Researcher: A binder for neurotrophin-4 has to cover greasy side chains on helices and strands while also satisfying charged groups and exposed loop backbone. Which side chains can do that? Here are the sequences.

Target: PRVLFSPSPSPPEHPPLLLMLENGLMEDDSDGDVEGHGDRAADRTTPNTRRGEKSVCESESTWVNNKTTAIDSHGERVTIIPQIQTMTGALKQYFYETRCRRPDGQSGSSRTRGAGARSAAAGVAGASCLGVDKKQWRSECREKQSYVRALSKDAKNKMGWRWIRIDSSCVCVLLSRTNQG

Starting minibinder, 94 residues: GEEEFFIDEEGMRFLERDLKFAIAFLKIIEKYEDKMSPELRKKFYEFKAEVKRLLLMIENTKDPMEKAILILEILAKFQEFVDKLIEDRERKHQ

Computed backbone of the complex, before any changes:
Amino acid sequence: PRVLFSPSPSPPEHPPLLLMLENGLMEDDSDGDVEGHGDRAADRTTPNTRRGEKSVCESESTWVNNKTTAIDSHGERVTIIPQIQTMTGALKQYFYETRCRRPDGQSGSSRTRGAGARSAAAGVAGASCLGVDKKQWRSECREKQSYVRALSKDAKNKMGWRWIRIDSSCVCVLLSRTNQG
Amino acid sequence: GEEEFFIDEEGMRFLERDLKFAIAFLKIIEKYEDKMSPELRKKFYEFKAEVKRLLLMIENTKDPMEKAILILEILAKFQEFVDKLIEDRERKHQ
Repeated sequence: PRVLFSPSPSPPEHPPLLLMLENGLMEDDSDGDVEGHGDRAADRTTPNTRRGEKSVCESESTWVNNKTTAIDSHGERVTIIPQIQTMTGALKQYFYETRCRRPDGQSGSSRTRGAGARSAAAGVAGASCLGVDKKQWRSECREKQSYVRALSKDAKNKMGWRWIRIDSSCVCVLLSRTNQG
Repeated sequence: GEEEFFIDEEGMRFLERDLKFAIAFLKIIEKYEDKMSPELRKKFYEFKAEVKRLLLMIENTKDPMEKAILILEILAKFQEFVDKLIEDRERKHQ
């Protein structure tokens, strides 16, 4: 999952374990294999899915250790509990978030809906998707959220585990061509 | 008020499912054991011993909240070890 309780004062260096299992990040699917371990060298039959594939939307992922508020599954604002105390010490609550890359390095001020927000570059938040023929399609890179179980307090100060929304991907949305204009 | 932090049945089911996946992943990590550096392999045995200890504590715990916390601690140990495993593999790939 994209939530981790950890005693470490800093977040993990790598994506969540279960995401790595799902996406095969632990498998040796990168080329440039200088020397595979000889025991299984015979399984080097990678499908022809090498890196000729490129994402049409650029994403960035990070472990967030300072999330203070979130929106739960009922649309209500909740306060994130930063850590819990256990018999063996404190466990900090970390969230692994994936969002669209921000244009020009500014974060949080991208015009997610500004009509005049010209995107100089495709493939970033709110911009057209890379590699999409603009004469045939309007497209937009948009963040998608998913729900995770998080330890939080509601507006009544009740602590509990709740589904909250976090950014979990950046996807290309193909929009119909404007036949009216 | 007396607000106690709690875990409901749905939350516990998700934690237990995550634990099952983590334990199954241990079998995959064991297949990678011969590719570990000697230093990492020592840490692997320490990691396995700690997971076994925490699993035993779970068996002896009746309180769902204490059980949830122990599961969270196991999941943290897995993430910590996998970080080390990936780093070790990257050094060997030089």

Modeller: Every structure here is computed, and each gain, loss or lack of change is an estimate rather than a measurement. Each step is compared with the template, the best design up to that point.

Researcher: What happens when binder Asp83, in helix 4, goes to Gly?

Modeller: Predicted affinity rises, and this becomes the template. Asp83 lies against the target's Pro12, Glu13 and His14, hydrogen bonding to the loop's backbone. Gly83 keeps only a bond from its own backbone to His14, but binder Glu87 now bonds to His14 too. Removing a carboxylate beside the target's Glu13 may relieve repulsion and let the loop settle.

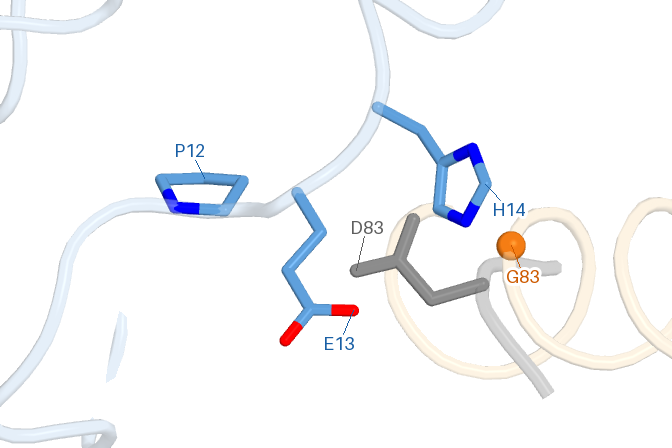
Asp83 to Gly beside target Pro12, Glu13 and His14, with the old side chain gray, the new residue orange and the target blue. Throughout, dashed lines are the polar contacts of just the one model drawn; the description keeps to bonds found in a majority of the models.

Researcher: And binder Phe14 to Glu, in helix 2?

Modeller: Predicted binding is essentially unchanged, so the template stays. Glu14 still rests on the target's Trp163 and adds a salt bridge to its Arg149. The charge pair may simply offset the loss of the aromatic ring.

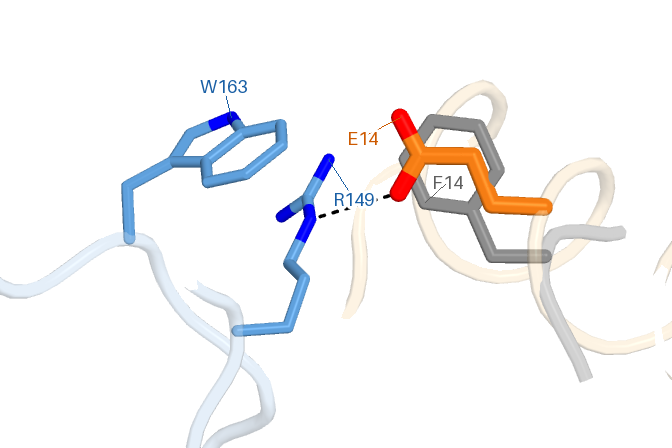
Phe14 to Glu with target Arg149 and Trp163.

Researcher: What about Gln79 to His with Glu87 to Lys, both in binder helix 4?

Modeller: The modelled interface deteriorates. His79 still hydrogen bonds to the target's His14 and Pro15, though Gln79's bond to the Leu17 backbone goes. Lys87 removes a like-charge pairing with target Glu13, but hardly reaches that residue and gives up Glu87's bond to His14. Either mutation could be responsible.

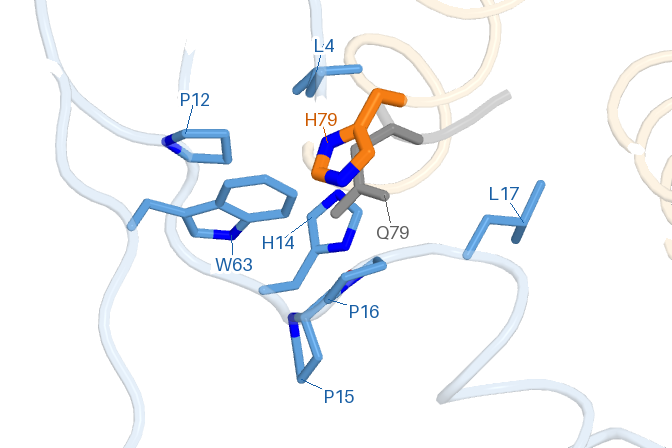
Gln79 to His among target Leu4, Pro12, His14, Pro15 and Leu17.

Researcher: Suppose binder Val82, on the same helix, shrinks to Ala.

Modeller: The calculation is indifferent, and Val stays. Ala82 keeps contact with the target's Met20 but no longer reaches Leu17, so that extra reach seems dispensable here.

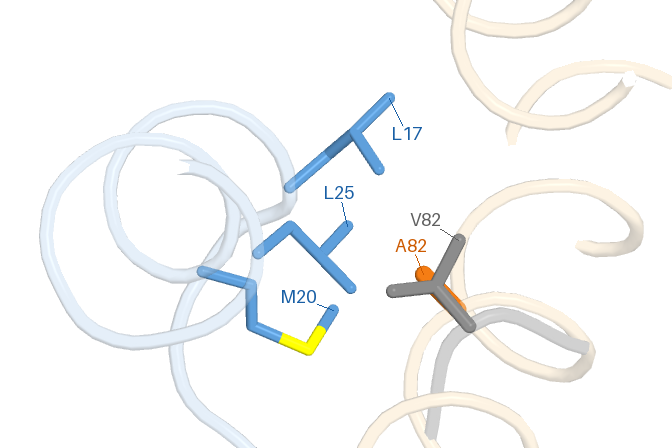
Val82 to Ala near target Leu17, Met20 and Leu25.

Researcher: How does Leu72 to Tyr fare, further back in binder helix 4?

Modeller: It is predicted to diminish binding. Both side chains lie against the target's Phe5 and Trp161, while binder Ile69 loses target Thr86. The contacts explain little, though a rigid ring with a hydroxyl may suit this greasy spot less well than Leu.

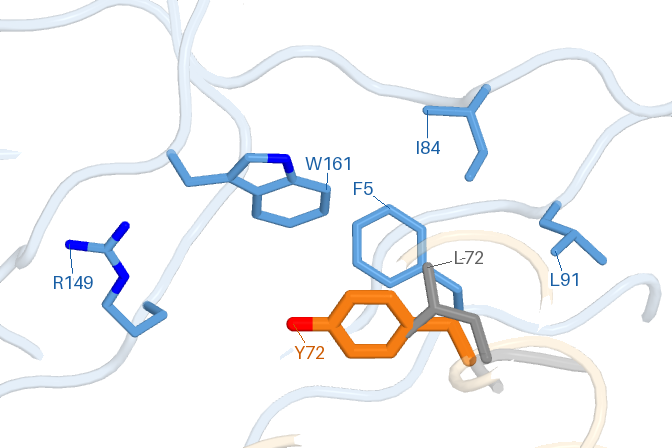
Leu72 to Tyr with target Phe5, Ile84, Leu91, Arg149 and Trp161.

Researcher: Next are binder Glu4 to Arg, Phe6 to Glu, Ala22 to Gln and Leu85 to Phe.

Modeller: That set is disfavored by the calculation. In helix 1, Arg4 only grazes the target's Met159, as Glu did, and Glu6 retains less of Phe6's light contact with the Met159 to Trp161 strand. Gln22 gains contact with target Leu17, but Phe85 loses Leu85's hold on Leu25. Lost hydrophobic contact is a plausible cause, with no single mutation isolated.

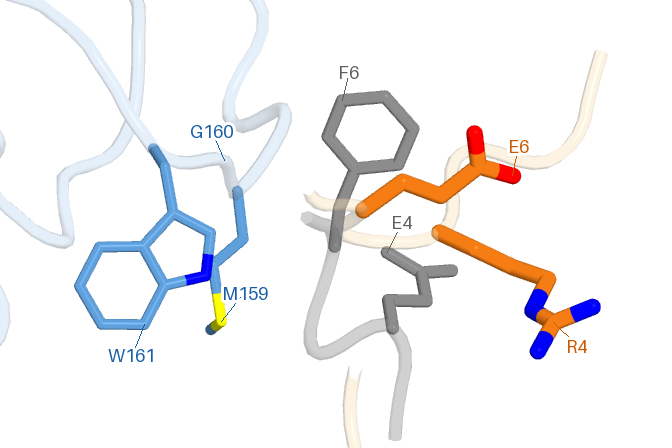
Phe6 to Glu and Glu4 to Arg beside target Met159, Gly160 and Trp161.

Researcher: What of binder Ile7 to Arg, Glu73 to Asp, Leu75 to Trp and His93 to Ile?

Modeller: Predicted affinity falls sharply. Arg7, in the loop after helix 1, abandons Ile7's contact with the target's Trp161, and the shorter Asp73 no longer reaches Leu91. Ile93 loses a faint contact with target Asp29. Trp75 finds target Pro1 and Leu17, but the losses apparently dominate.

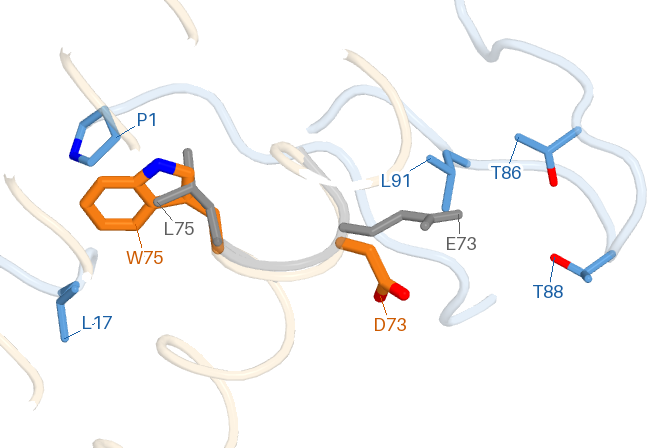
Glu73 to Asp and Leu75 to Trp with target Pro1, Leu17, Thr86, Thr88 and Leu91.

Researcher: And Val82 to Thr with Gly83 to Phe in the binder?

Modeller: The pair is predicted to destabilize the complex severely, and no reliable binding arrangement emerges. In the template, Val82 meets the target's Leu17 and Met20, and Gly83 sits close against His14. A phenyl ring could crowd that loop, and Thr brings a hydroxyl to a greasy patch, but both explanations are conjecture.

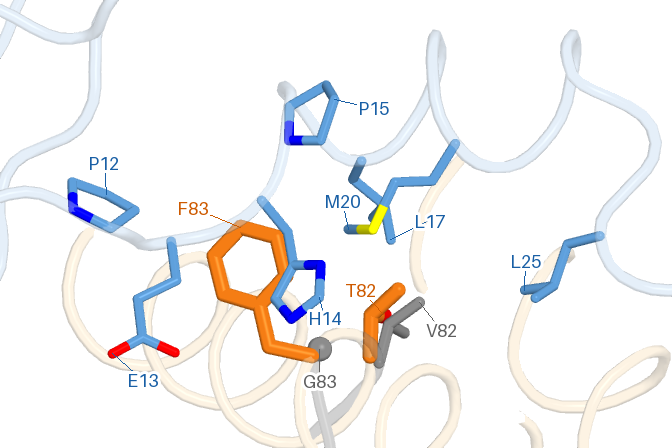
Gly83 to Phe and Val82 to Thr, laid onto the earlier design's pose, near target Pro12, Glu13, His14, Leu17 and Met20.

Researcher: Take binder Asp18 to Tyr, Glu73 to Asp, Gln79 to Arg and Val82 to Lys.

Modeller: These are strongly disfavored, and the binder cannot be placed with confidence. Asp18 only brushes the target's Pro1 in the template, while Glu73 touches Leu91. Arg79 and Lys82 would put long, charged side chains near target Leu4, Leu17 and Met20, which could be costly, though the new contacts are unknown.

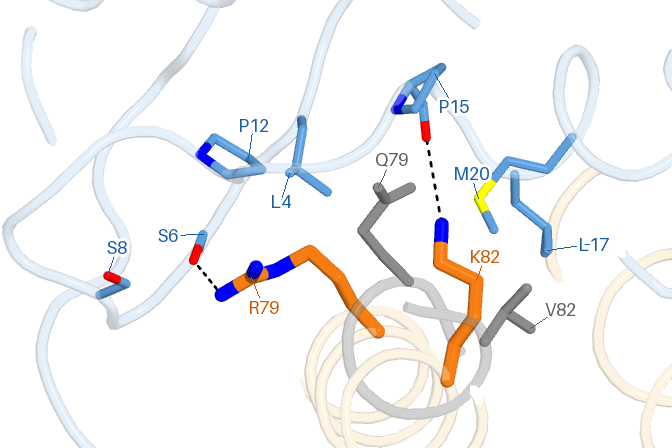
Gln79 to Arg and Val82 to Lys with target Leu4, Pro12, Pro15, Leu17 and Met20.

Researcher: What follows from binder Glu4 to Asp, Glu9 to Pro, Phe14 to Glu and Gln79 to His?

Modeller: Together they are predicted to boost binding, and all four enter the template. Asp4 meets the target's Lys158, Glu14 pairs with Arg149, and Pro9, like the Glu before it, makes no lasting contact. His79 loses the bond to target Leu17, keeps those to the His14 and Pro15 backbone, and adds contact with Pro16 and Met20. Glu14 was neutral alone and His79 lost ground alongside Lys87, so the credit belongs to the combination.

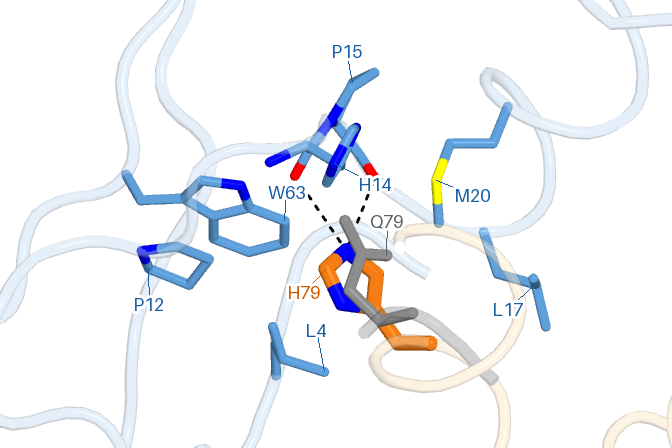
Gln79 to His with target Leu4, Pro12, His14, Pro15, Leu17 and Met20.

Researcher: On that template, what about binder Phe6 to Glu with Val82 to Ala?

Modeller: Predicted affinity falls. Phe6 makes backbone hydrogen bonds with the target's Met159 and Trp161 and touches Arg162, whereas Glu6 holds none of these. Ala82 again loses target Leu17. Since that was harmless earlier, Glu6 is the likelier cause.

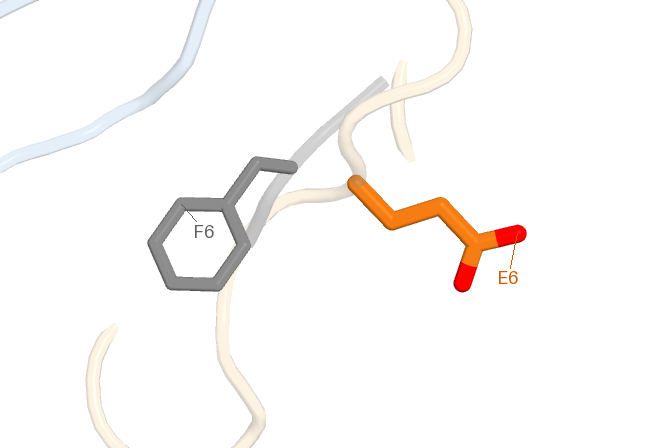
Phe6 to Glu, with the old binder laid onto the new pose and no target residue close enough to draw.

Researcher: And binder Asp4 to Trp, Glu50 to Arg, His79 to Trp and Arg89 to Lys?

Modeller: The calculation disfavors them. Trp4 still meets the target's Lys158, Arg50 in helix 3 stays marginal to Thr88, and Lys89 picks up Asp28. Trp79 turns toward target Pro1 and Leu17, forfeiting His79's bonds to the loop backbone, and binder Glu87 loses its bond to His14. That loosened grip on the loop may account for the decline.

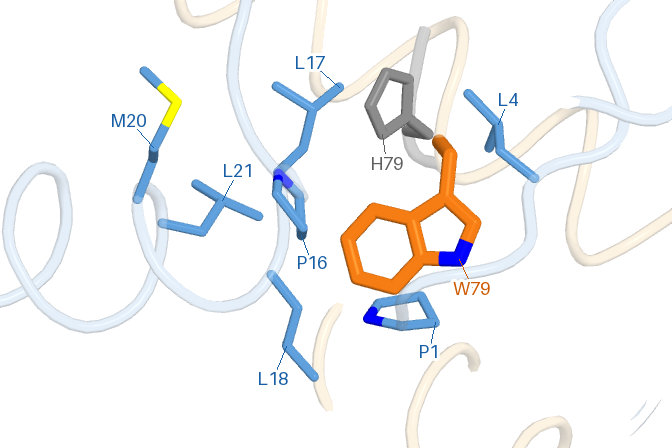
His79 to Trp among target Pro1, Leu4, Pro16, Leu17 and Met20.

Researcher: Now binder Asp4 to Asn, Phe5 to Arg, Ala76 to Arg and Val82 to Ala.

Modeller: The modelled interface deteriorates markedly. Asn4 loses the target's Lys158, Arg5 loses Phe5's contacts with Leu151, Met159 and Gly160, and binder Phe6's backbone bonds disappear. Arg76 reaches target Ser6 and Pro7, while Ala82 drops Leu17. Helix 1 seems to let go of the strand, though the blame cannot be apportioned.

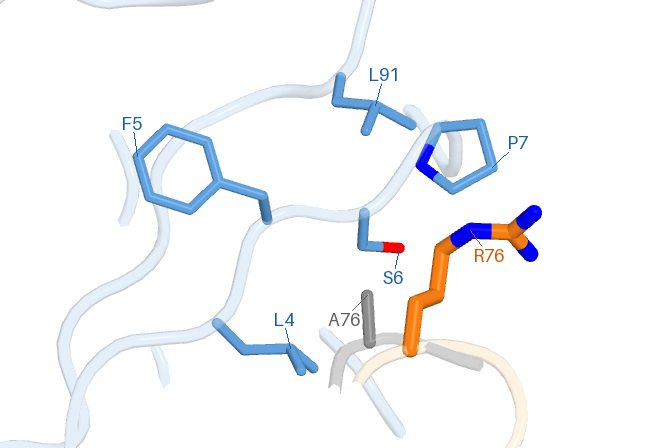
Ala76 to Arg with target Leu4, Phe5, Ser6, Pro7 and Leu91.

Researcher: What does Phe21 to Ile do in binder helix 2?

Modeller: Predicted affinity holds level, and Phe is retained. Ile21 gives up the target's Leu21 and only skims Leu18. Binder Val82 picks up Leu21 and binder Arg89 pairs with target Asp28, which may compensate.

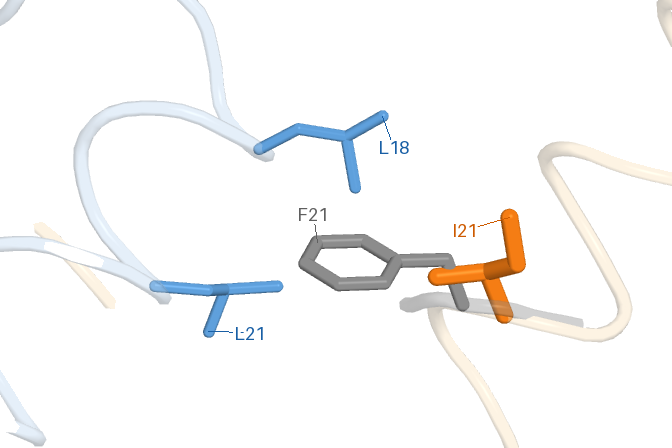
Phe21 to Ile beside target Leu18 and Leu21.

Researcher: And binder Phe6 to Glu by itself?

Modeller: It is predicted to destabilize the complex. The backbone bonds to the target's Met159 and Trp161 and the contact with Arg162 give way to glancing contacts along Lys158 to Gly160. Glu has the same backbone groups, so the ring presumably helps position this segment against the strand.

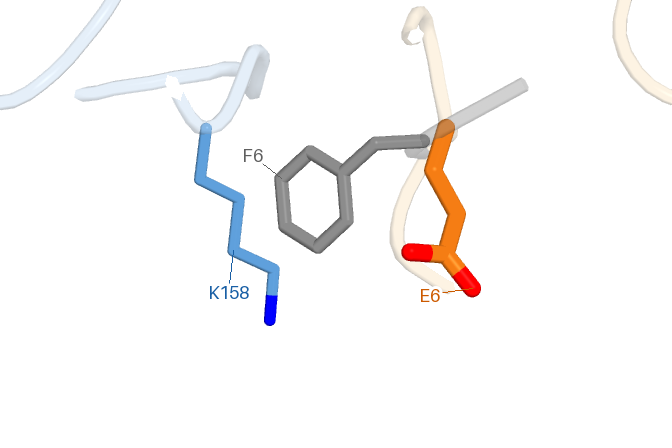
Phe6 to Glu near target Lys158, with the old binder laid onto the new pose.

Researcher: How about Glu73 to Gln in binder helix 4?

Modeller: The modelled interface is about as good as before, and Glu stays. Gln73 still lies against the target's Thr86 and Leu91 but lacks the hydrogen bond to Thr88. Reach may matter more here than charge.

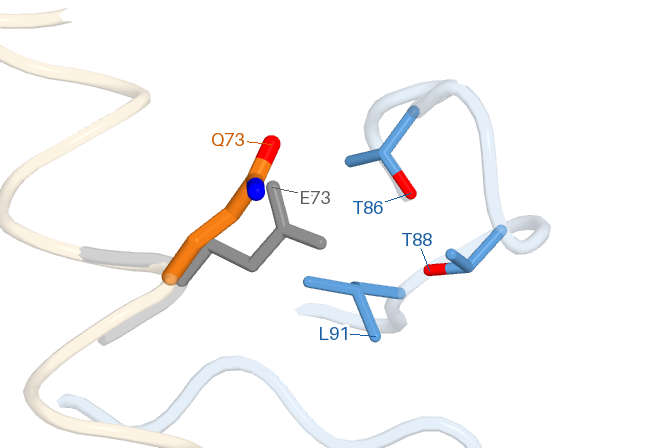
Glu73 to Gln with target Thr86, Thr88 and Leu91.

Researcher: What about Gly11 to Gln and Phe25 to Thr, both in binder helix 2?

Modeller: The pair is predicted to stabilize the complex and joins the template. Gly11 scarcely meets the target's Arg149 and Trp161, whereas Gln11 lies against both and hydrogen bonds to Arg149, which also gains a salt bridge from binder Glu10. Thr25 keeps Phe25's contact with target Leu21, and binder Tyr32 bonds to the Leu25 backbone. These gains seem to outweigh some lost helix 1 contacts, though neither mutation is isolated.

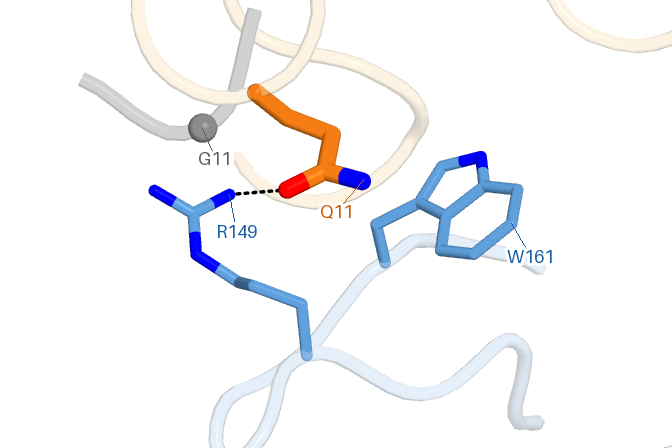
Gly11 to Gln with target Arg149 and Trp161.

Researcher: And binder Ala22 to Glu with Met65 to Tyr?

Modeller: They are predicted to diminish binding. Glu22 presses a charged side chain against the target's Leu17, which Ala only brushed, and Tyr65 in helix 4 trades Met65's contact with Trp161 for Met159. Binder Asp8 and Glu10 lose their salt bridges to target Arg149, and a new one from binder Asp18 apparently does not make up for the changes.

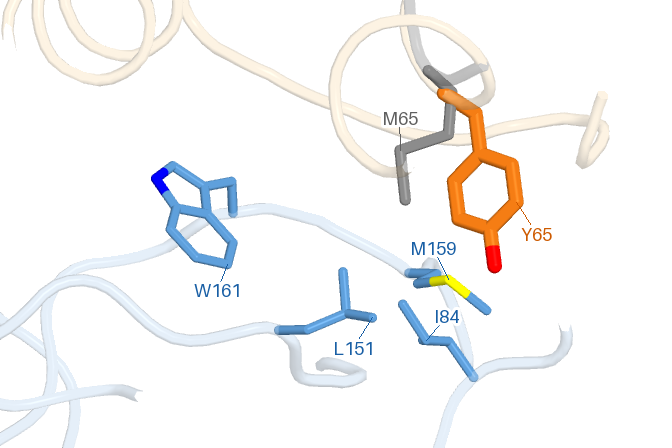
Met65 to Tyr with target Ile84, Leu151, Met159 and Trp161.

Researcher: Which design comes out best overall?

Modeller: The one carrying Glu4 to Asp, Glu9 to Pro, Gly11 to Gln, Phe14 to Glu, Phe25 to Thr, Gln79 to His and Asp83 to Gly. Its modelled interface is confident, and its predicted binding is far better than the starting design's.

Final sequence: GEEDFFIDPEQMRELERDLKFAIATLKIIEKYEDKMSPELRKKFYEFKAEVKRLLLMIENTKDPMEKAILILEILAKFHEFVGKLIEDRERKHQ

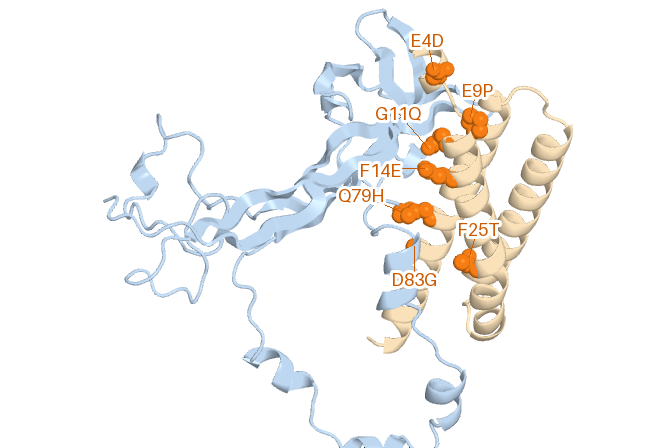
The whole final complex, with the target pale blue, the binder pale orange and the side chains that differ from the start as orange spheres.

Researcher: So what does this target want from a binder?

Modeller: At the target's Pro12 to Pro16 loop, the predictions favor binder Gly83, a hydrogen-bonding side chain such as His at 79, and Glu87 to engage His14. Around target Arg149 they favor acidic and polar partners: binder Asp8, Glu10, Gln11 and Glu14. Target Trp161 is covered by hydrophobic binder Ile7, Met65 and Leu72, with Phe6 along the same strand. Binder Phe21, Val82, Leu85 and Ile86 cover the target's greasy stretch from Leu17 to Leu25, with Ile at 21 or Ala at 82 tolerated alone. Binder position 73 suits Glu or Gln, long enough to reach target Thr86.

The clearest things to avoid are Glu at binder position 6 and Tyr at 72, each disfavored alone. With less certainty, because they come only in combinations, the predictions also argue against bulk at 83, Trp or Arg at 79, Asp at 73, and positive charges replacing the hydrophobic side chains at 5, 7 and 82.